# Designing a minibinder against an Inovirus Gp2 family protein

The target is an Inovirus Gp2 family protein from Enterobacterales.

Target sequence: MSIVNPNYQMNPFLLAQLHNHVHTLQARYSKLLAFRMDFFYLKDSVLFKQRTNDYSLCDIWRLAEMAMEFNGVIGYAWVMEYTAQHGIHFHAVFYLNGHQHQNYFPTAQCITQHWQAITRGQGYVHDCSRDTTRYPRQGQGRLDHTQTRRFNALLYAVSYLAKEEQKDGVYCYRTSRVEPPSGRGRPRQQ

Starting binder: SMEERLARFRALVKRAEAAVEAKMEELEERYPDADPLTAIVTLTNEDGGPITAIPRRSMGPRARRR

Structure prediction before any mutation:
Amino acid sequence: MSIVNPNYQMNPFLLAQLHNHVHTLQARYSKLLAFRMDFFYLKDSVLFKQRTNDYSLCDIWRLAEMAMEFNGVIGYAWVMEYTAQHGIHFHAVFYLNGHQHQNYFPTAQCITQHWQAITRGQGYVHDCSRDTTRYPRQGQGRLDHTQTRRFNALLYAVSYLAKEEQKDGVYCYRTSRVEPPSGRGRPRQQ
Amino acid sequence: SMEERLARFRALVKRAEAAVEAKMEELEERYPDADPLTAIVTLTNEDGGPITAIPRRSMGPRARRR
């Protein structure tokens, strides 16, 4: 029922940005298939020890923008975090057009391979199977209690990216641009 | 091209870092006895949505007490 993970204190600005992005995607696309991926550098690697914020931000930016070139990828969001144990790392969500895809695994594999290529083998991705939130499909006919619960579960899962902890008072984030429908209707959103 | 877009994004990050550092230095001079402050710099990149950067230091619970 809750659209916010109650185990964490939320940054209210970031939460609003991430939730508004979900709403914008749902307004544009009738079916969403969302999946969570977390991106890290291997603890023993040079990148873990020496990567600065600007290079790390470029790594995740390049990955996410390249993912938008894959067939059926319609959006993403990512947030930067830091801990002493994991170093700089990113929580992300990717969105597929649910009319084109029933299974996110092949796309997640491609994204993982690109992270490895960008980091020259020094990065790894946390397995999405550990994320127990199953993102419900959206916009499949009439709204009912089940459709509302599915959308709220997505908002709940995305709220994790907005948690205040592990951002050490500093955060960078990005949400993908959402194209307006066919040009008949709405102007491009900001 | 992707290379051009990456260069523009990196330049945005560099400007954001410089702006945050300059603002934090100004606040430290103006308020030398205060706990570290948070300044928010918002950038809009030309290719899409905003990038928000805030200073590395914050006014979190730990930073309020010495």

Every structure and binding outcome here is a computed prediction, not a measurement.

## The binder's second strand and first helix

Problem: Does P to Y at position 55 leave the target bound more firmly than the starting design does?

Solution: Yes, the prediction is firmer binding. In the binder's second strand, proline only grazes target G169 and V170. Tyrosine rests against target K167, Y171 and Y173, and its backbone hydrogen-bonds to that of Y171. Binder I51 and A53 also gain backbone bonds, to target T175 and Y173. Proline lacks a backbone NH and suits strands poorly, so both better pairing and the new side chain may contribute. This variant becomes the running best.

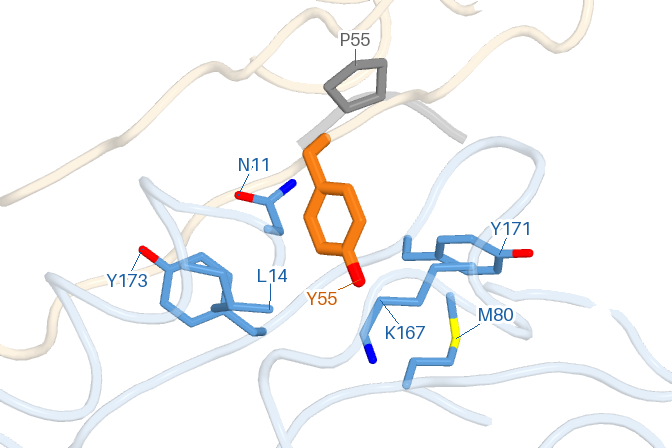
P to Y at position 55 near target K167, Y171 and Y173, with the old binder laid onto the new pose, the old side chain gray, the new one orange and target residues blue. In every panel, a dashed line is a polar contact in that particular model; the text follows the consensus of the predictions, so the two can differ.

Problem: Is the interaction likely to be reinforced by L to H at position 6 together with R to K at position 10?

Solution: No, it is predicted to be undermined. Both positions lie in the binder's first helix. Histidine keeps leucine's contacts with target C58 and W61 and adds a hydrogen bond to R62. Lysine still touches target C58 but loses arginine's salt bridge to D54. That loss, or a more polar side chain against W61, could be responsible, but this step cannot separate them. Neither mutation is kept.

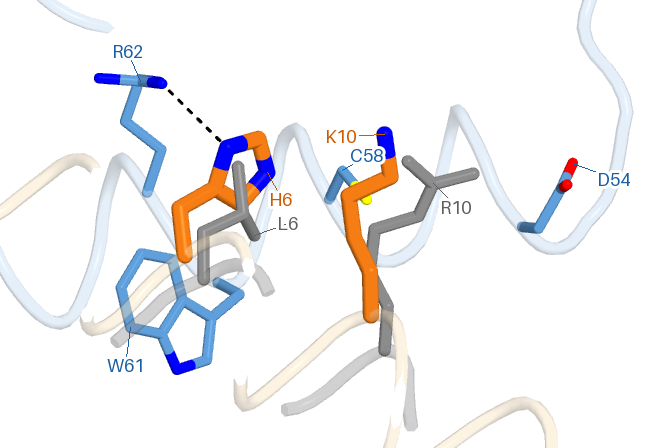
L to H at position 6 and R to K at position 10, with target D54, C58, W61 and R62.

Problem: Does M to I at position 2 render the binder less effective?

Solution: No, it is predicted to be about equally effective. At the start of the helix, both side chains lie against target W61, suggesting that either hydrophobic shape will do. The running best keeps methionine.

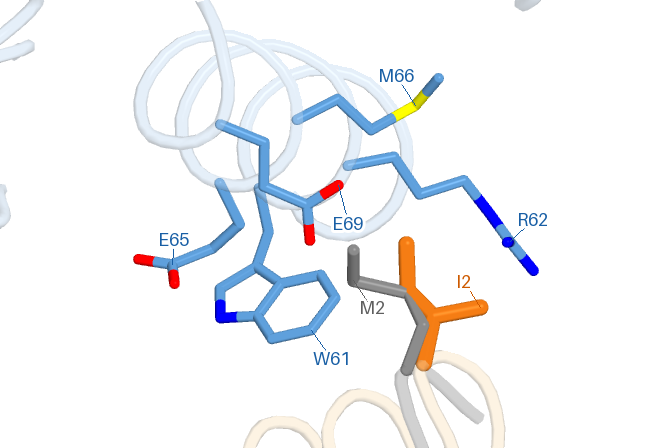
M to I at position 2, near target W61, E65 and M66.

Problem: Does V to F at position 20 compromise binding relative to the running best?

Solution: Yes, it compromises predicted binding. Valine, farther along the helix, has no consistent target contact, and phenylalanine only brushes target V170. Meanwhile, binder I51 and A53 lose their backbone bonds to target T175 and Y173. The bulky ring may disturb how the strand sits, outweighing contacts gained elsewhere. Valine stays.

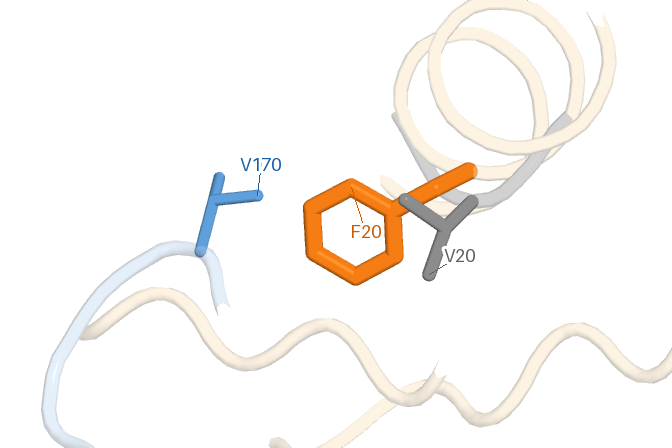
V to F at position 20, beside target V170.

Problem: True or false: F to R at position 9 would cost the binder some of its binding.

Solution: True, and the predicted loss is large. Phenylalanine reaches from the helix to target L57, W61, W78 and R174. With arginine, the binder cannot be placed reliably, so its new contacts are unknown. A positive charge probably fits badly in a mostly hydrophobic patch bordered by another arginine. The mutation is dropped.

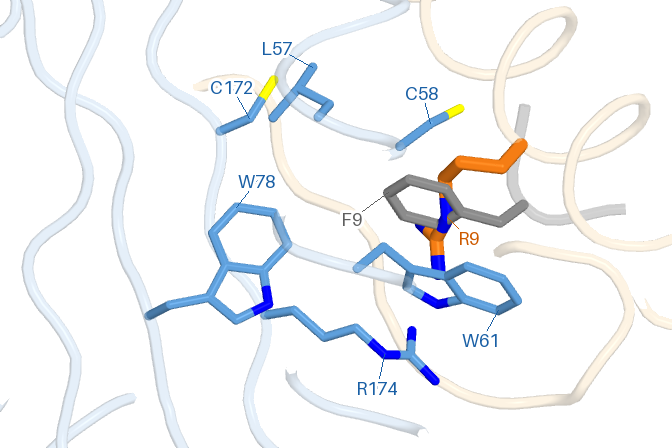
F to R at position 9, with target L57, W61, W78 and R174.

## Around target D54 and the target's strand

Problem: How is binding affected by V to L at position 13 together with A to L at position 53?

Solution: Positively, according to the prediction. In the helix, valine scarcely reaches target L57 and C172, whereas leucine settles against D54 and L57. In the strand, position 53 trades its packing and backbone bond with target Y173 for packing against V170 and C172. The binder shifts its pose, and its R10 loses the salt bridge to target D54. The larger side chains may fill the interface better, though neither can be credited alone. Both join the running best.

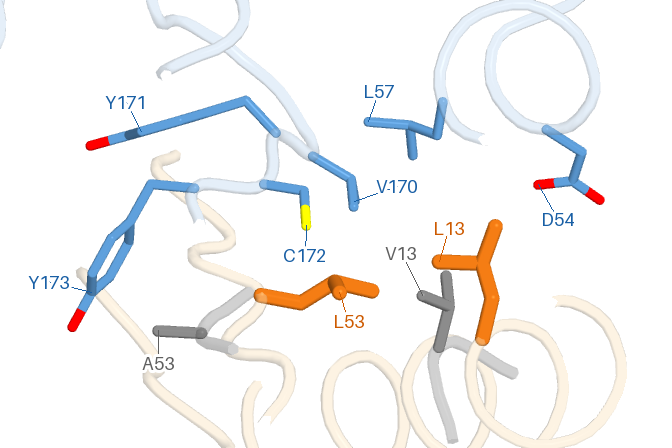
V to L at position 13 and A to L at position 53, with target D54, L57, V170, C172 and Y173.

Problem: I'm curious: does T to I at position 52 leave the target bound more firmly than the running best does?

Solution: No, less firmly in the model. Isoleucine keeps threonine's packing and backbone bond with target Y173 and also reaches target F13 and Q17. Elsewhere the changes are mixed: binder R10 regains its salt bridge, but binder L13 loses touch with target D54, and binder I51 with target C172. The contacts do not clearly explain the decline. Threonine stays.

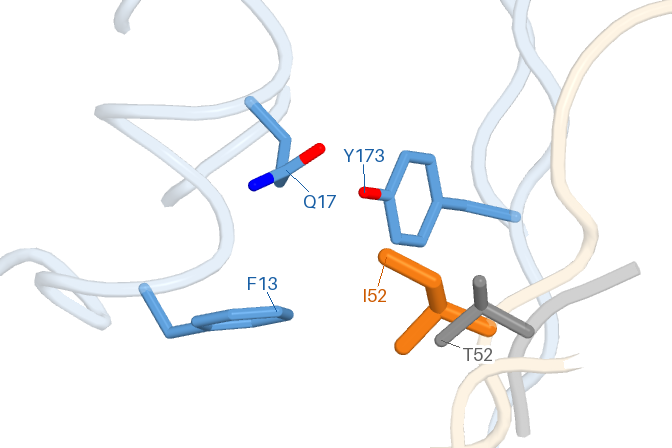
T to I at position 52, with target F13, Q17 and Y173.

Problem: Is the interaction likely to be reinforced by R to Y at position 10?

Solution: Yes, it is predicted to be reinforced. Arginine lies against target C58, while tyrosine covers both C58 and D54. Along the helix, binder K14 gains a salt bridge with target D54, and binder V20 meets target V170. The broad ring may seat the binder better against this helical surface. Tyrosine is carried forward.

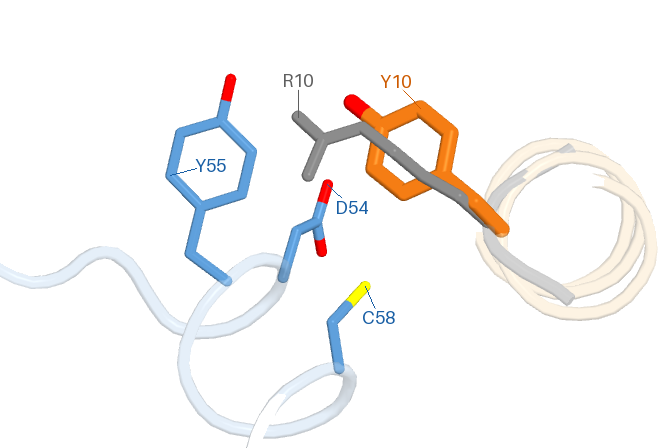
R to Y at position 10, with target D54, Y55 and C58.

## Beside target G169 and V170

Problem: Does Y to F at position 55 render the binder less effective?

Solution: Yes, it is predicted to be far less effective. In the current pose, binder Y55 rests on target G169 and V170, and so does phenylalanine. However, binder R56 loses its salt bridge to target D168, and binder V20 loses contact with target V170. The rings differ only by a hydroxyl, which may help position this region, although no target contact shows how. Tyrosine is retained.

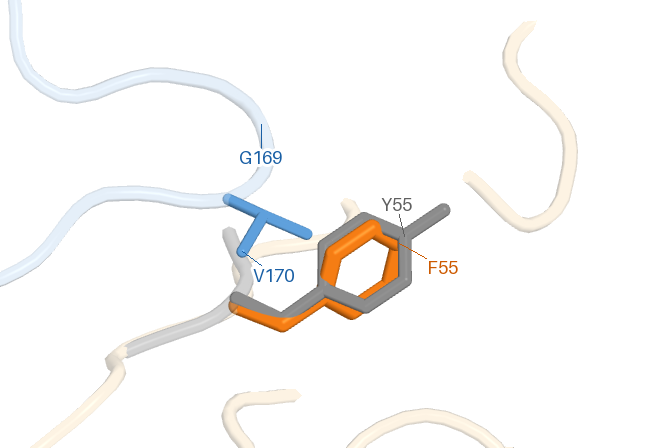
Y to F at position 55, beside target G169 and V170.

Problem: Does E to N at position 21 compromise binding relative to the running best?

Solution: No, predicted binding roughly matches it. Glutamate and asparagine both only skim target V170 from the helix, so the negative charge seems to matter little here. The running best is unchanged.

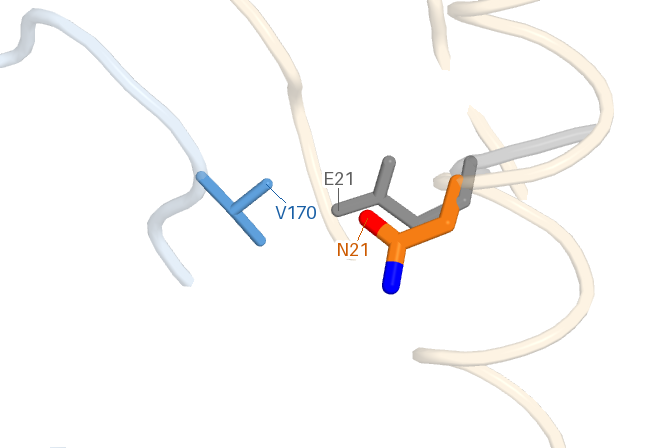
E to N at position 21, near target V170.

## The start of the helix and both ends of the strand

Problem: True or false: R to I at position 5 would cost the binder some of its binding.

Solution: True, predicted binding falls sharply. Arginine lies against target W61 and forms a salt bridge with E65. The isoleucine variant yields no trustworthy model of the complex, so we cannot tell which contact matters. One possibility is shape: isoleucine is shorter and branches next to the backbone, which may suit this helical site poorly. Arginine stays.

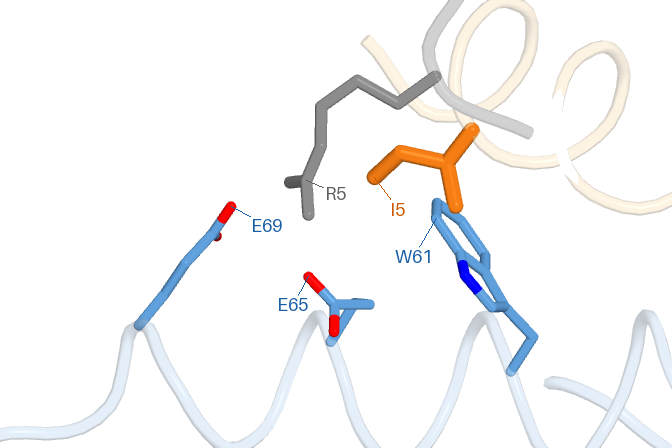
R to I at position 5, with the variant laid onto the earlier design's pose near target W61, E65 and E69.

Problem: How is binding affected by I to F at position 54 together with Y to P at position 55?

Solution: Very negatively, by prediction. Phenylalanine keeps isoleucine's backbone bond to target Y171 and its packing against Y171 and Y173, and adds target F13. Proline gives up tyrosine's contacts with target G169 and V170. Again, binder R56 loses its salt bridge to target D168, and binder V20 leaves target V170. Earlier steps make position 55 the likelier cause, though the mutation at 54 is not tested alone. Neither is kept.

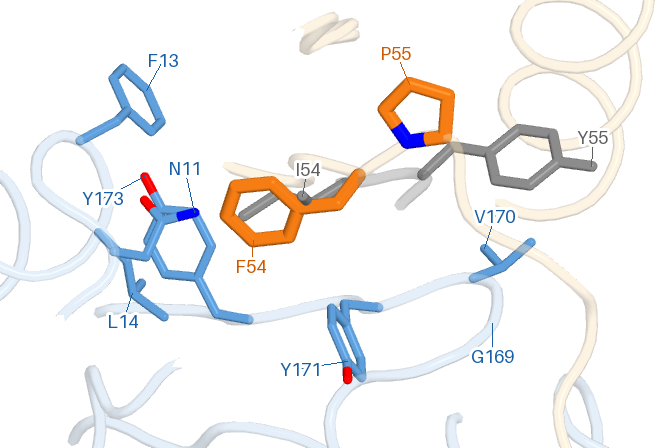
I to F at position 54 and Y to P at position 55, with target F13, G169, V170, Y171 and Y173.

Problem: Would M to L at position 2 leave the target bound more firmly than the running best does?

Solution: No, about as firmly in the model. Leucine keeps methionine's contacts with target W61 and M66 but not E65. As with isoleucine, another hydrophobic side chain appears sufficient. Methionine remains.

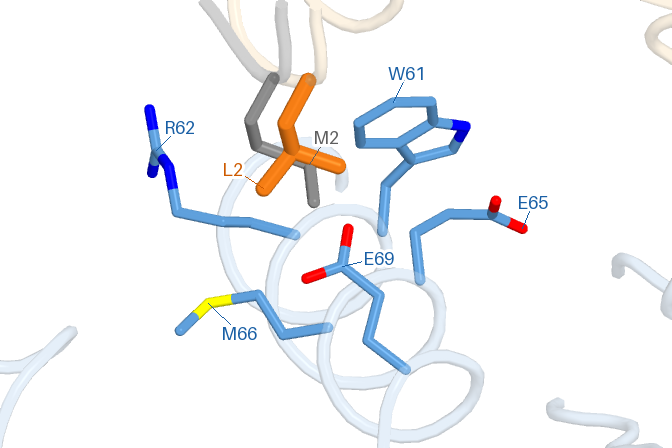
M to L at position 2, with target W61, E65 and M66.

Problem: Is the interaction likely to be reinforced by G to D at position 49?

Solution: Yes, reinforcement is expected. Glycine, in the second strand, hardly meets target R174, whereas aspartate forms a salt bridge with it. That pairing plausibly outweighs two costs: binder P50 loses its backbone hydrogen bond to R174, and the positive binder R5 now lies near that same target arginine. Aspartate joins the running best.

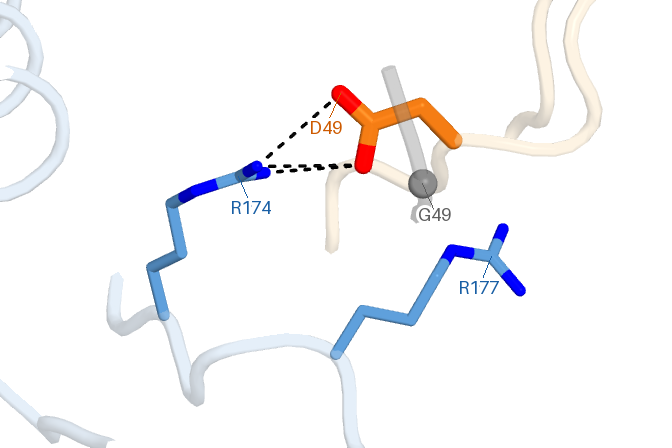
G to D at position 49, with target R174 and R177.

Problem: Does R to M at position 5 render the binder less effective?

Solution: No, it is predicted to be about equally effective. Methionine keeps the contact with target W61 while shedding both the salt bridge to E65 and the like-charge encounter with R174. Binder E3 also gains a salt bridge to target R62, so the charge effects may cancel. Set beside isoleucine, this suggests that a long, flexible side chain matters more here than charge. The running best keeps arginine.

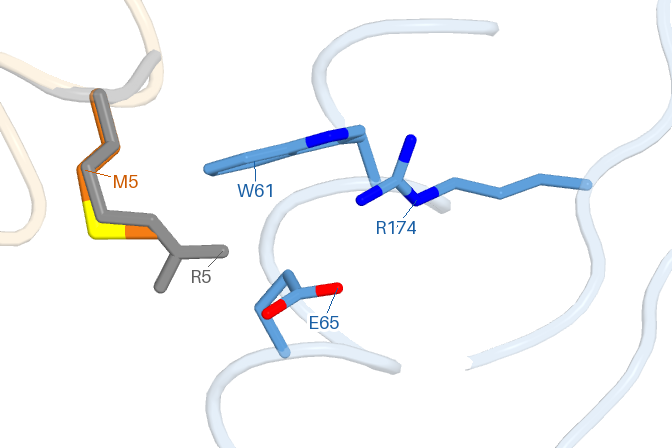
R to M at position 5, with target W61, E65 and R174.

## The whole interface

The best design overall is: SMEERLARFYALLKRAEAAVEAKMEELEERYPDADPLTAIVTLTNEDGDPITLIYRRSMGPRARRR

It carries R to Y at position 10, V to L at 13, G to D at 49, A to L at 53 and P to Y at 55. Its predicted binding is far better than the starting design's, and its interface is modelled with confidence.

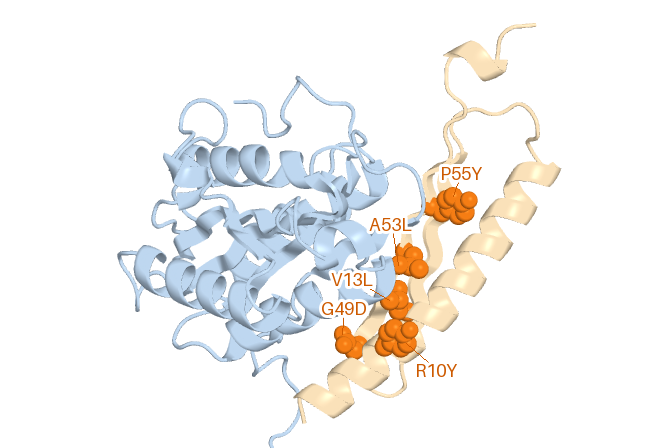
The whole final complex, with the target pale blue, the binder pale orange and side chains that differ from the start as orange spheres.

Along the binder's helix, the predictions favor mostly hydrophobic side chains facing target L57, C58 and W61: phenylalanine at 9, tyrosine at 10, and leucines at 6 and 13, though those leucines are assessed only in paired mutations. Position 5 accepts a long arginine or methionine, and position 2 accepts methionine, isoleucine or leucine. Binder K14 complements target D54.

Along the binder's strand, they favor aspartate at 49 opposite target R174, threonine at 52, leucine at 53 (also part of a pair) against target V170 and C172, and especially tyrosine at 55. Binder I54 and R56 supply backbone bonds to target Y171 and G169, and R56 also forms salt bridges with target E164 and D168.

The predictions argue most strongly against arginine at binder position 9, isoleucine at 5, and replacing the tyrosine at 55, even with phenylalanine. They also disfavor phenylalanine at 20, isoleucine at 52, and histidine at 6 combined with lysine at 10.